Our starting design is a nanobody set against the molybdopterin synthase sulfur carrier subunit from Acidobacteriota.

The target sequence is: MRVTVQFFARLRELAGCSSWTCEIADGATVADVWQAAEQQFPAIAAMAGRVSCAVNADFGRMNAVVHDGDEVAFLPPVSGGSATERD

The starting nanobody is: QLQLQESGPGLVKPSETLSLTCTVSGGSVSSPSSLWGWIRQPPGKGLEWIGHILSDGSTLYNPSLENRVTISVDTSKNQFSLKLSSVTAADTAVYYCARLRIDLRRQEASDVRGQGTLVTVSS

Predicted structure:
């Protein structure tokens, strides 16, 4: 299945892109998508364990199951308006 | 307009529990498109993320603090709270509550914080 990964703020800088199409096995979780993203963009590993995630704009857990066509967003921890993109 | 206001004791004794409440107005703590967090800034240092809570009650904490942190939500009062146990002088900081919201269509995230409250750990 395919999911669209979106990177925000520092993660966008570390990945070198804002968006990435991820091909992944059926039944994968957000955590599995993160691991695939780490393999593709190793620099994002610096943020492991500290990211927020959303599926289709709803914040959720890393163990949530994703489905074909989902949009999976990764963001740095909440910082009170300093590191988060607003564009 | 969303507003966040921290409240709680400004002075806490060593070894005790720091307890703060964030009151939310102009928005709902139950919104699944929002994530509610705590950050702090020790004197002369940068911002440090403490943790966050989602609308379903699930939490993520900074690994350096996770054994001492509890974040909870009270939907009836539209509030969320921080408890930090076993405090020392190193926990003296300005504490902020914050909201992170995402708009995937616009590829935007917004991050709003309260005015902050100084908590001093001293005997």
């Amino acid at each position: 299945m395919r999911v669209t990964v979106q990177f925000f703020a520092r993660l966008r800088e570390l990945a070198g892109c804002s968006s990435w199409t991820c091909e992944i096995a059926d039944g994968a979780t957000v955590a599995d998508v993160w691991q695939a993203a780490e393999q593709q963009f190793p620099a994002i590993a610096a943020m492991a364990g500290r990211v927020s995630c959303a599926v289709n704009a709803d914040f959720g857990r890393m163990n949530a199951v994703v489905h074909d066509g989902d949009e999976v967003a990764f963001l740095p921890p909440v910082s009170g308006g300093s590191a988060t993109e607003r564009d | 307009q969303l507003q966040l206001q921290e409240s709680g004791p400004g002075l806490v004794k060593p070894s005790e529990t720091l307890s703060l409440t964030c009151t939310v107005s102009g928005g709902s703590v139950s919104s699944p498109s929002s994530l509610w967090g705590w950050i702090r800034q020790p004197p002369g240092k940068g911002l440090e993320w403490i943790g966050h809570i989602l609308s379903d009650g699930s939490t993520l904490y900074n690994p350096s603090l996770e054994n001492r942190v509890t974040i909870s939500v009270d939907t009836s009062k539209n509030q969320f709270s921080l408890k930090l146990s076993s405090v020392t002088a190193a926990d003296t900081a300005v504490y902020y509550c914050a909201r992170l919201r995402i708009d995937l269509r616009r590829q935007e995230a917004s991050d709003v914080r309260g005015q902050g409250t100084l908590v001093t750990v001293s005997s």

Every structure and outcome here is computed, and none has been checked by experiment. Residues are numbered sequentially along each chain, not by an antibody scheme.

The binder's Leu35, Leu54, Leu100 and Ile102 gather around target Phe59, part of a hydrophobic surface that includes Phe8, Leu75 and Val78. Binder Pro32 makes a backbone hydrogen bond with that same Phe59, and binder Asp56 and Asp111 add polar contacts. Each variant is made from the best design so far, and replaces it only if predicted to bind better.

In CDR1, Gly37 grazes target Val78, while Leu54 in CDR2 rests on target Phe59 and Gly60. How is the thermodynamic favourability of binding affected by G37Y with L54F? It is predicted to go down. Both rings settle against those same partners, but binder Trp49 and His52 lose contacts. The added bulk may crowd the interface, though we cannot say which substitution is responsible.

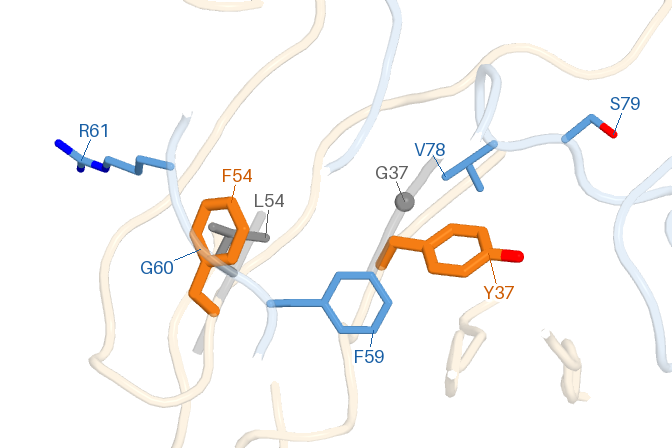
G37Y and L54F near target Phe59, Gly60 and Val78, with old side chains gray, new ones orange and target residues blue. Each close-up shows one of several predicted models, with close polar atoms joined by dashes; the description keeps to bonds found in a majority of the models.

Ser33 in CDR1 only brushes target Ala57, Asp58 and Phe59. Does S33G cost us anything in binding? Yes, some predicted binding is lost. The pose shifts, and the backbone hydrogen bond from binder Pro32 to target Phe59 disappears. Glycine's flexibility probably loosens the loop that presents this bond.

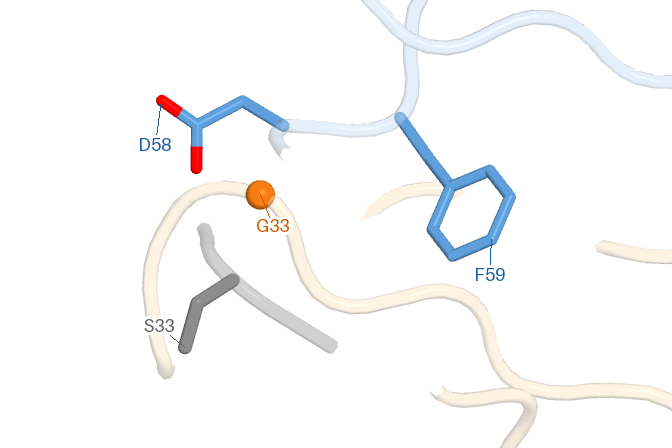
S33G near target Asp58 and Phe59, with the old binder laid onto the new pose.

Glu108 in CDR3 makes only glancing contact with target Phe8. Is binding preserved in the E108Y variant? No, it is predicted to be greatly reduced. The binder can no longer be placed reliably on the target, a result that the glutamate's slight contact does not explain.

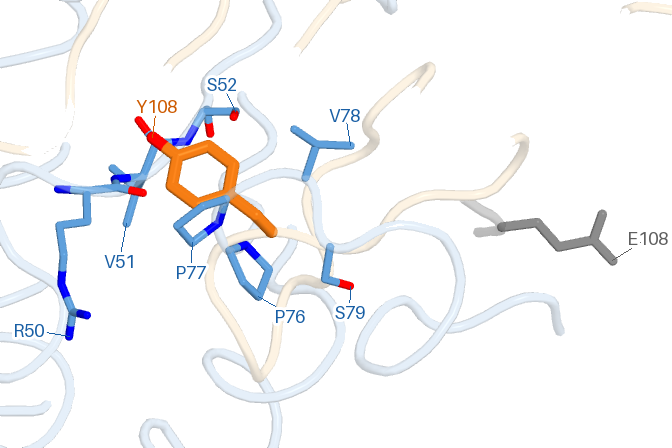
E108Y laid onto the earlier design's pose, with target Arg50 to Ser52 and Pro76 to Ser79.

Asp56 in CDR2 forms a salt bridge with target Arg61. True or false: D56L would cost the binder some of its binding? True, in the prediction. Leucine hardly reaches the arginine, and binder Trp49, His52 and Asp111 also lose contacts. The likely cause is that a neutral side chain cannot replace the charge pair.

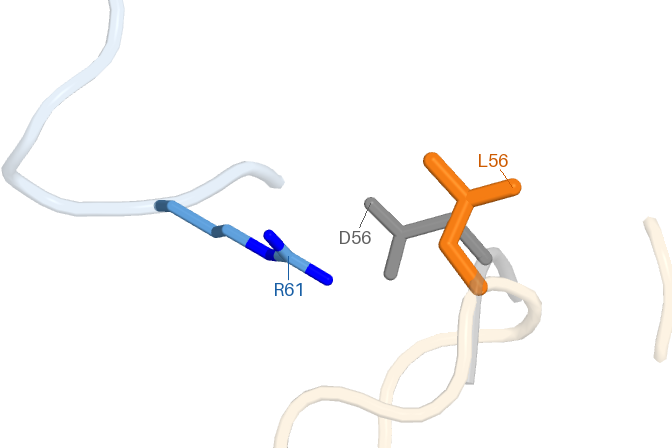
D56L beside target Arg61.

Arg101 in CDR3 lies at the fringe of target Phe59. Would the binder bind better or worse after R101K? Neither, predicted binding is similar, so arginine stays. Lysine is just as peripheral, and keeping the positive charge may be enough here, even though binder Asp111 loses some contacts.

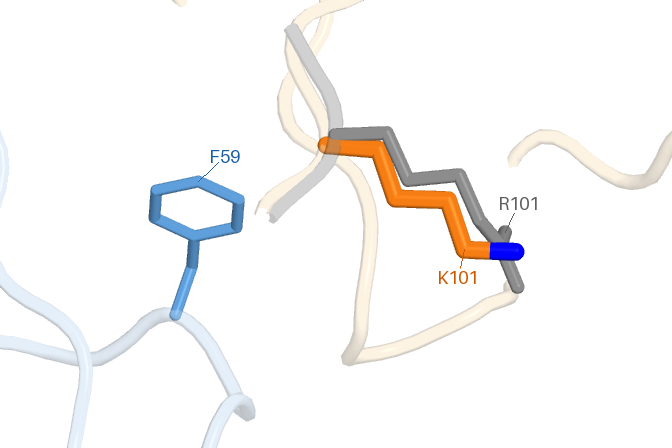
R101K beside target Phe59.

Also in CDR3, Ile102 sits against target Phe8, Ala57, Phe59 and Leu75, while Asp111 touches target Val78 and hydrogen-bonds to Ser79, Gly80 and Gly81. Do you think I102F with D111Y pushes affinity up or down? Down, as modelled. Binder Phe102 trades target Ala57 for Ala54 and Ala73, and Tyr111 keeps target Val78 but none of the hydrogen bonds. From this variant alone, either substitution could be at fault.

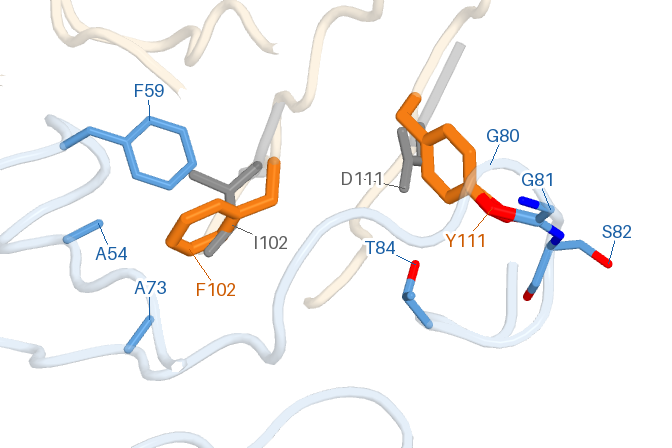
I102F and D111Y among target Ala54, Phe59, Ala73, Gly80 and Gly81.

Leu35 in CDR1 nestles against target Phe59 and Val78. How is the favourability of binding affected by L35K? It is predicted to fall steeply, and no dependable bound arrangement emerges. Burying a charge between hydrophobic side chains means stripping away its water without offering a partner, which probably explains the loss.

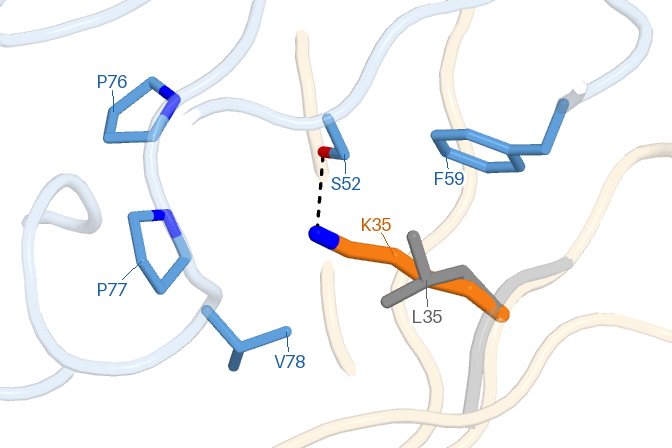
L35K near target Ser52, Phe59 and Val78.

Return to binder Asp111, which touches target Val78 and hydrogen-bonds along Ser79 to Gly81. Does D111Y alone cost us anything? No, it gains predicted binding, and we carry it forward. Tyrosine gives up those bonds and leans on target Val78, while binder His52 gains a hydrogen bond to target Ser52. Perhaps the aspartate's bonds never repaid the cost of partly burying its charge. This also points to I102F as the liability in the earlier pair.

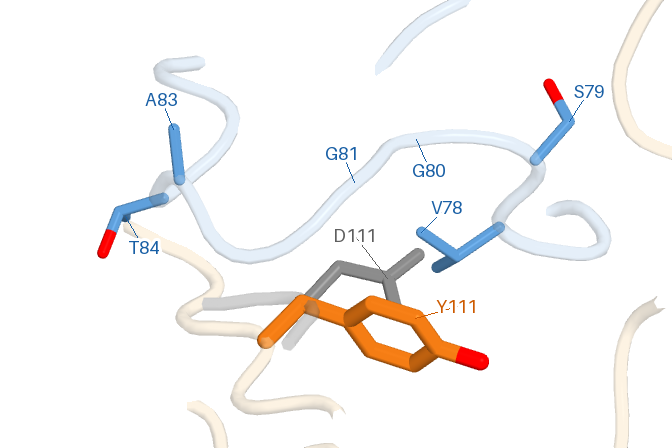
D111Y with target Val78 to Gly81, Ala83 and Thr84.

Leu104 in CDR3 now lies against target Gln6, Phe8, Asn56, Ala57 and Glu71. Is binding preserved in the L104S variant? No, the computed binding is reduced. Serine finds no lasting partner, and seems too short and polar to cover the surface that leucine does.

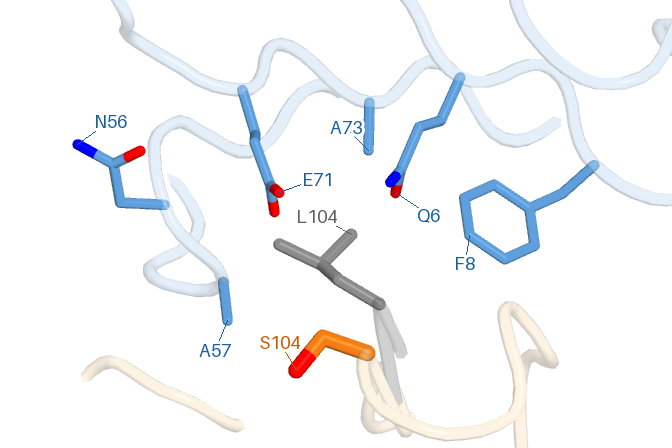
L104S among target Gln6, Phe8, Asn56, Ala57 and Glu71.

Binder Leu35 contacts target Phe59, and Ala109 in CDR3 skims target Phe8, Leu75, Thr84 and Glu85. True or false: L35F with A109E would cost binding? True, and the predicted loss is large, leaving no trustworthy model of the complex. The ring may be too bulky, or the new charge may sit badly near target Leu75 and Glu85; this pair cannot separate the two.

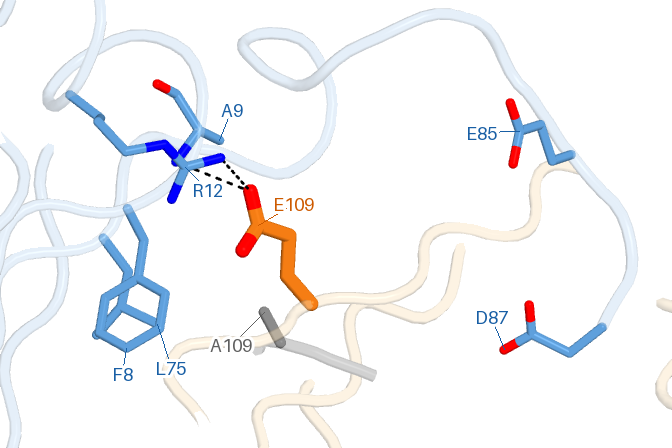
A109E near target Phe8, Arg12, Leu75 and Glu85.

Beside the loosely engaged Ala109, binder Ser110 just reaches target Thr84. Would the binder bind better or worse after A109L with S110Y? Better, by prediction, and both join the best design so far. Leu109 meets target Phe59, Leu75 and Ala83 and makes a backbone hydrogen bond with Thr84, while Tyr110 lies against target Arg86. The larger side chains plausibly fill unused space and hold the target's C-terminal tail, though the credit belongs to the pair.

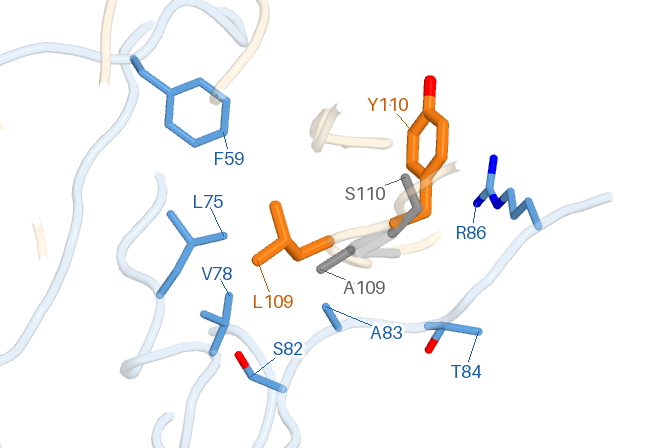
A109L and S110Y with target Phe59, Leu75, Ala83, Thr84 and Arg86.

Binder Leu54 covers target Phe59 and Gly60, and Tyr110 flanks target Arg86. How is the favourability of binding affected by L54Y with Y110G? It goes down sharply in the prediction. Tyr54 keeps its neighbours and adds a hydrogen bond to target Ser52, but Gly110 lets go of the arginine. That lost contact, a looser loop or crowding at position 54 may outweigh the new bond.

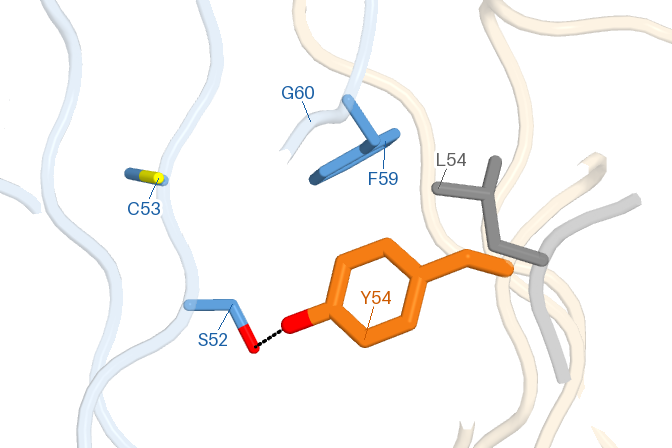
L54Y near target Ser52, Phe59 and Gly60.

In CDR3, Ile102 touches target Phe8, Phe59 and Leu75, and Leu104 touches target Asn56, Ala57 and Glu71. Does I102F with L104I cost us anything? Yes, much of the predicted binding is lost. Phe102 spreads onto target Ala54, Ala57 and Ala73, whereas Ile104 retains only target Glu71. Both positions remain hydrophobic, so shape is the likely problem.

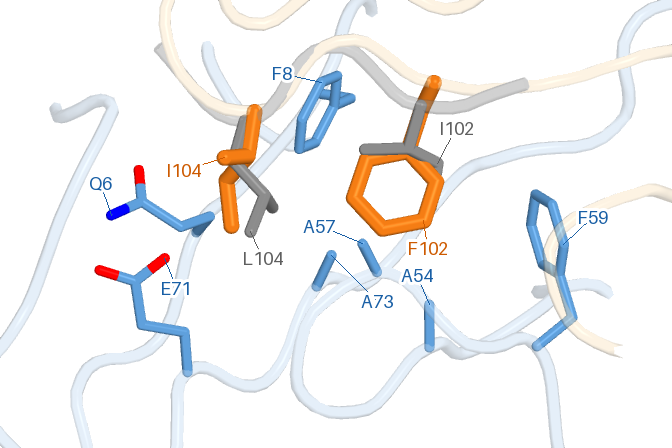
I102F and L104I among target Phe8, Ala54, Ala57, Phe59 and Glu71.

Arg106 in CDR3 sits near the like charge of target Arg86, the residue that binder Tyr110 rests against. Is binding preserved in the variant with R106L and Y110G? No, it is predicted to be reduced. Leu106 has no stable contact, and Gly110 merely grazes target Thr84. Any relief from charge repulsion seems too small to offset losing the tyrosine, though neither substitution is tested alone.

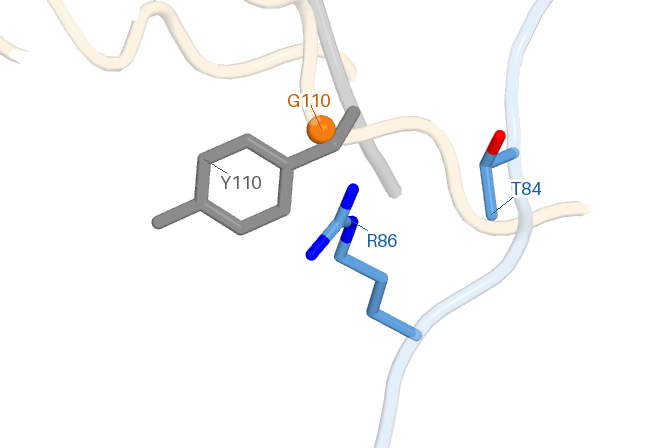
Y110G beside target Thr84 and Arg86.

Binder Pro32 touches target Asp58 and bonds to the backbone of Phe59, while binder Leu54 covers target Phe59 and Gly60. True or false: P32W with L54I would cost binding? False; predicted binding is retained, but with no gain neither is kept. Trp32 preserves the backbone bond, and both new side chains meet target Phe59 and Gly60, which may be why they are tolerated.

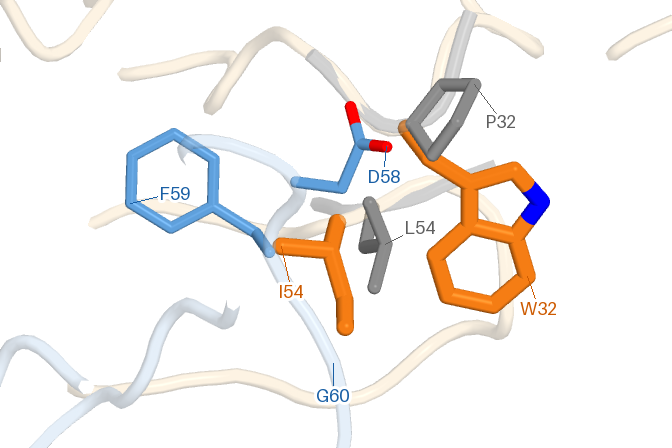
P32W and L54I with target Asp58, Phe59 and Gly60.

Val112 in CDR3 has only marginal contact with target Arg86. Would the binder bind better or worse after V112D? Worse, according to the prediction. Aspartate forms no steady contact, and binder Asp103 loses its salt bridge to that arginine. The extra charge may disturb how the loop is arranged.

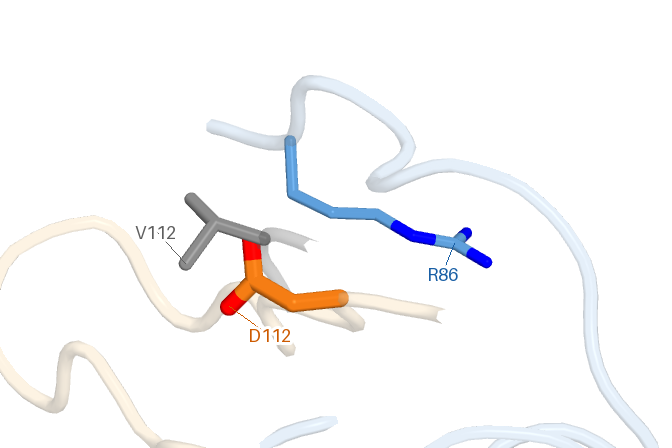
V112D near target Arg86.

Binder Leu109 fits against target Phe59, Leu75 and Ala83. What is your opinion: does L109F push affinity up or down? Neither direction, it seems from the prediction, so leucine stays. Phenylalanine keeps those partners and the backbone bond to target Thr84, and adds target Val78 and Ser82. The site apparently has room for a ring without needing one.

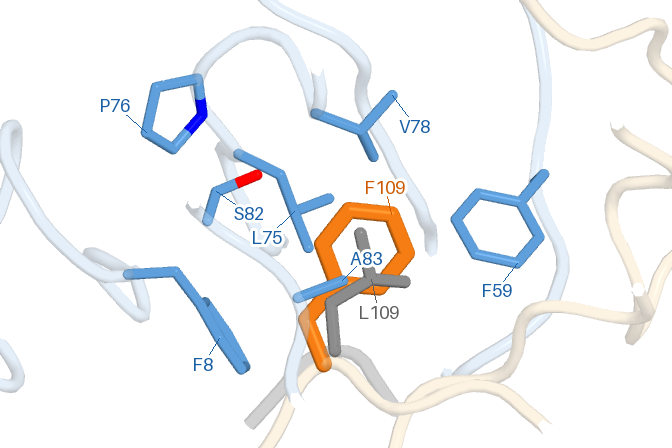
L109F among target Phe59, Leu75, Val78, Ser82 and Ala83.

Binder Ile102 still occupies the patch formed by target Phe8, Phe59 and Leu75, and Tyr110 still borders target Arg86. How is the favourability of binding affected by I102F with Y110G? It is computed to drop a long way. Phe102 adds target Ala57 and Ala73, while Gly110 loses the arginine. Every variant containing either substitution has fared worse, suggesting that both may contribute.

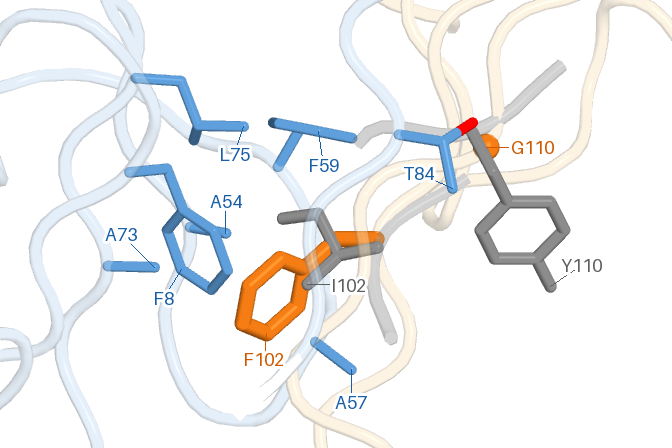
I102F and Y110G with target Phe8, Phe59, Ala73, Leu75 and Thr84.

Ser58 in CDR2 now scarcely reaches target Arg61. Does S58Q cost us anything? No, it gains predicted binding and is kept. Glutamine lies along target Arg61 and hydrogen-bonds to the backbone of Gly60, while binder Leu60 and Pro63 pick up target Val51 and Pro77, respectively. Its greater length probably brings a polar group to a partner that serine cannot reach.

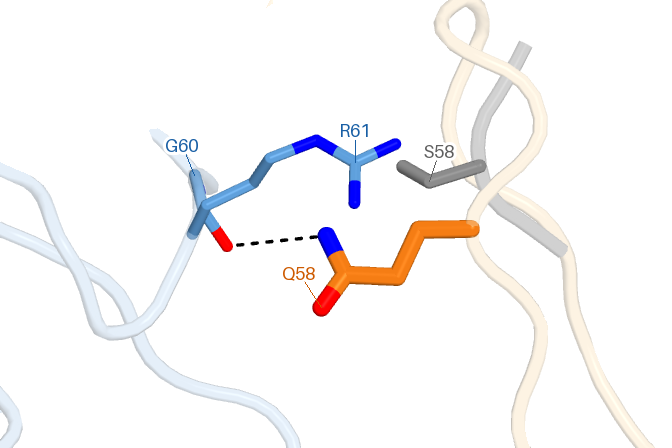
S58Q beside target Gly60 and Arg61.

The best design overall carries S58Q, A109L, S110Y and D111Y. It is predicted to bind far better than the start, with a confidently modelled interface.

Its sequence is: QLQLQESGPGLVKPSETLSLTCTVSGGSVSSPSSLWGWIRQPPGKGLEWIGHILSDGQTLYNPSLENRVTISVDTSKNQFSLKLSSVTAADTAVYYCARLRIDLRRQELYYVRGQGTLVTVSS

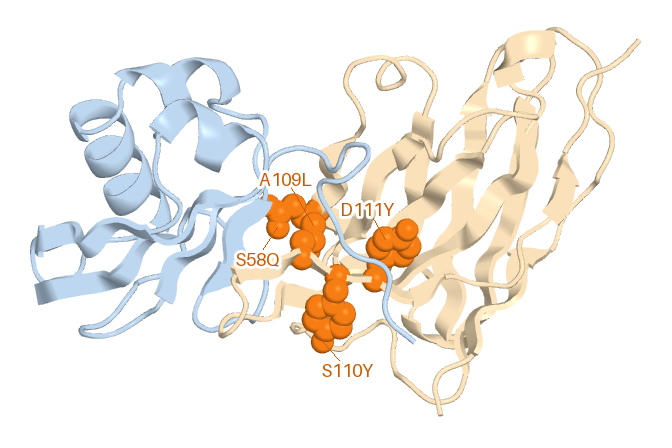
The final complex, with the target pale blue, the binder pale orange and the side chains that differ from the start as orange spheres.

So what does this target want from a binder? The predictions favor aliphatic side chains on its hydrophobic face: binder Leu35 and Leu54 at target Phe59, binder Ile102 and Leu109 around target Leu75, and binder Leu104 beside target Ala57. Position 109 also accepts phenylalanine, and tryptophan at 32 with isoleucine at 54 is tolerated, with the backbone bond to target Phe59 intact.

Around that core, they favor an acid at binder position 56 and a long, neutral polar side chain at 58, both facing target Arg61. They also favor tyrosines at 110 and 111 along the target's tail. In the final model, binder Leu109 and Tyr111 pair with that tail's backbone, binder Asp103 and Glu108 form salt bridges with target Arg86, and binder Arg113 forms one with target Glu85.

The predictions argue against a positive charge at binder position 35, an acid at 112, glycine at 33, tyrosine at 108 and a small polar residue at 104. Less directly, because the evidence comes from pairs, they argue against phenylalanine at 102 and glycine at 110.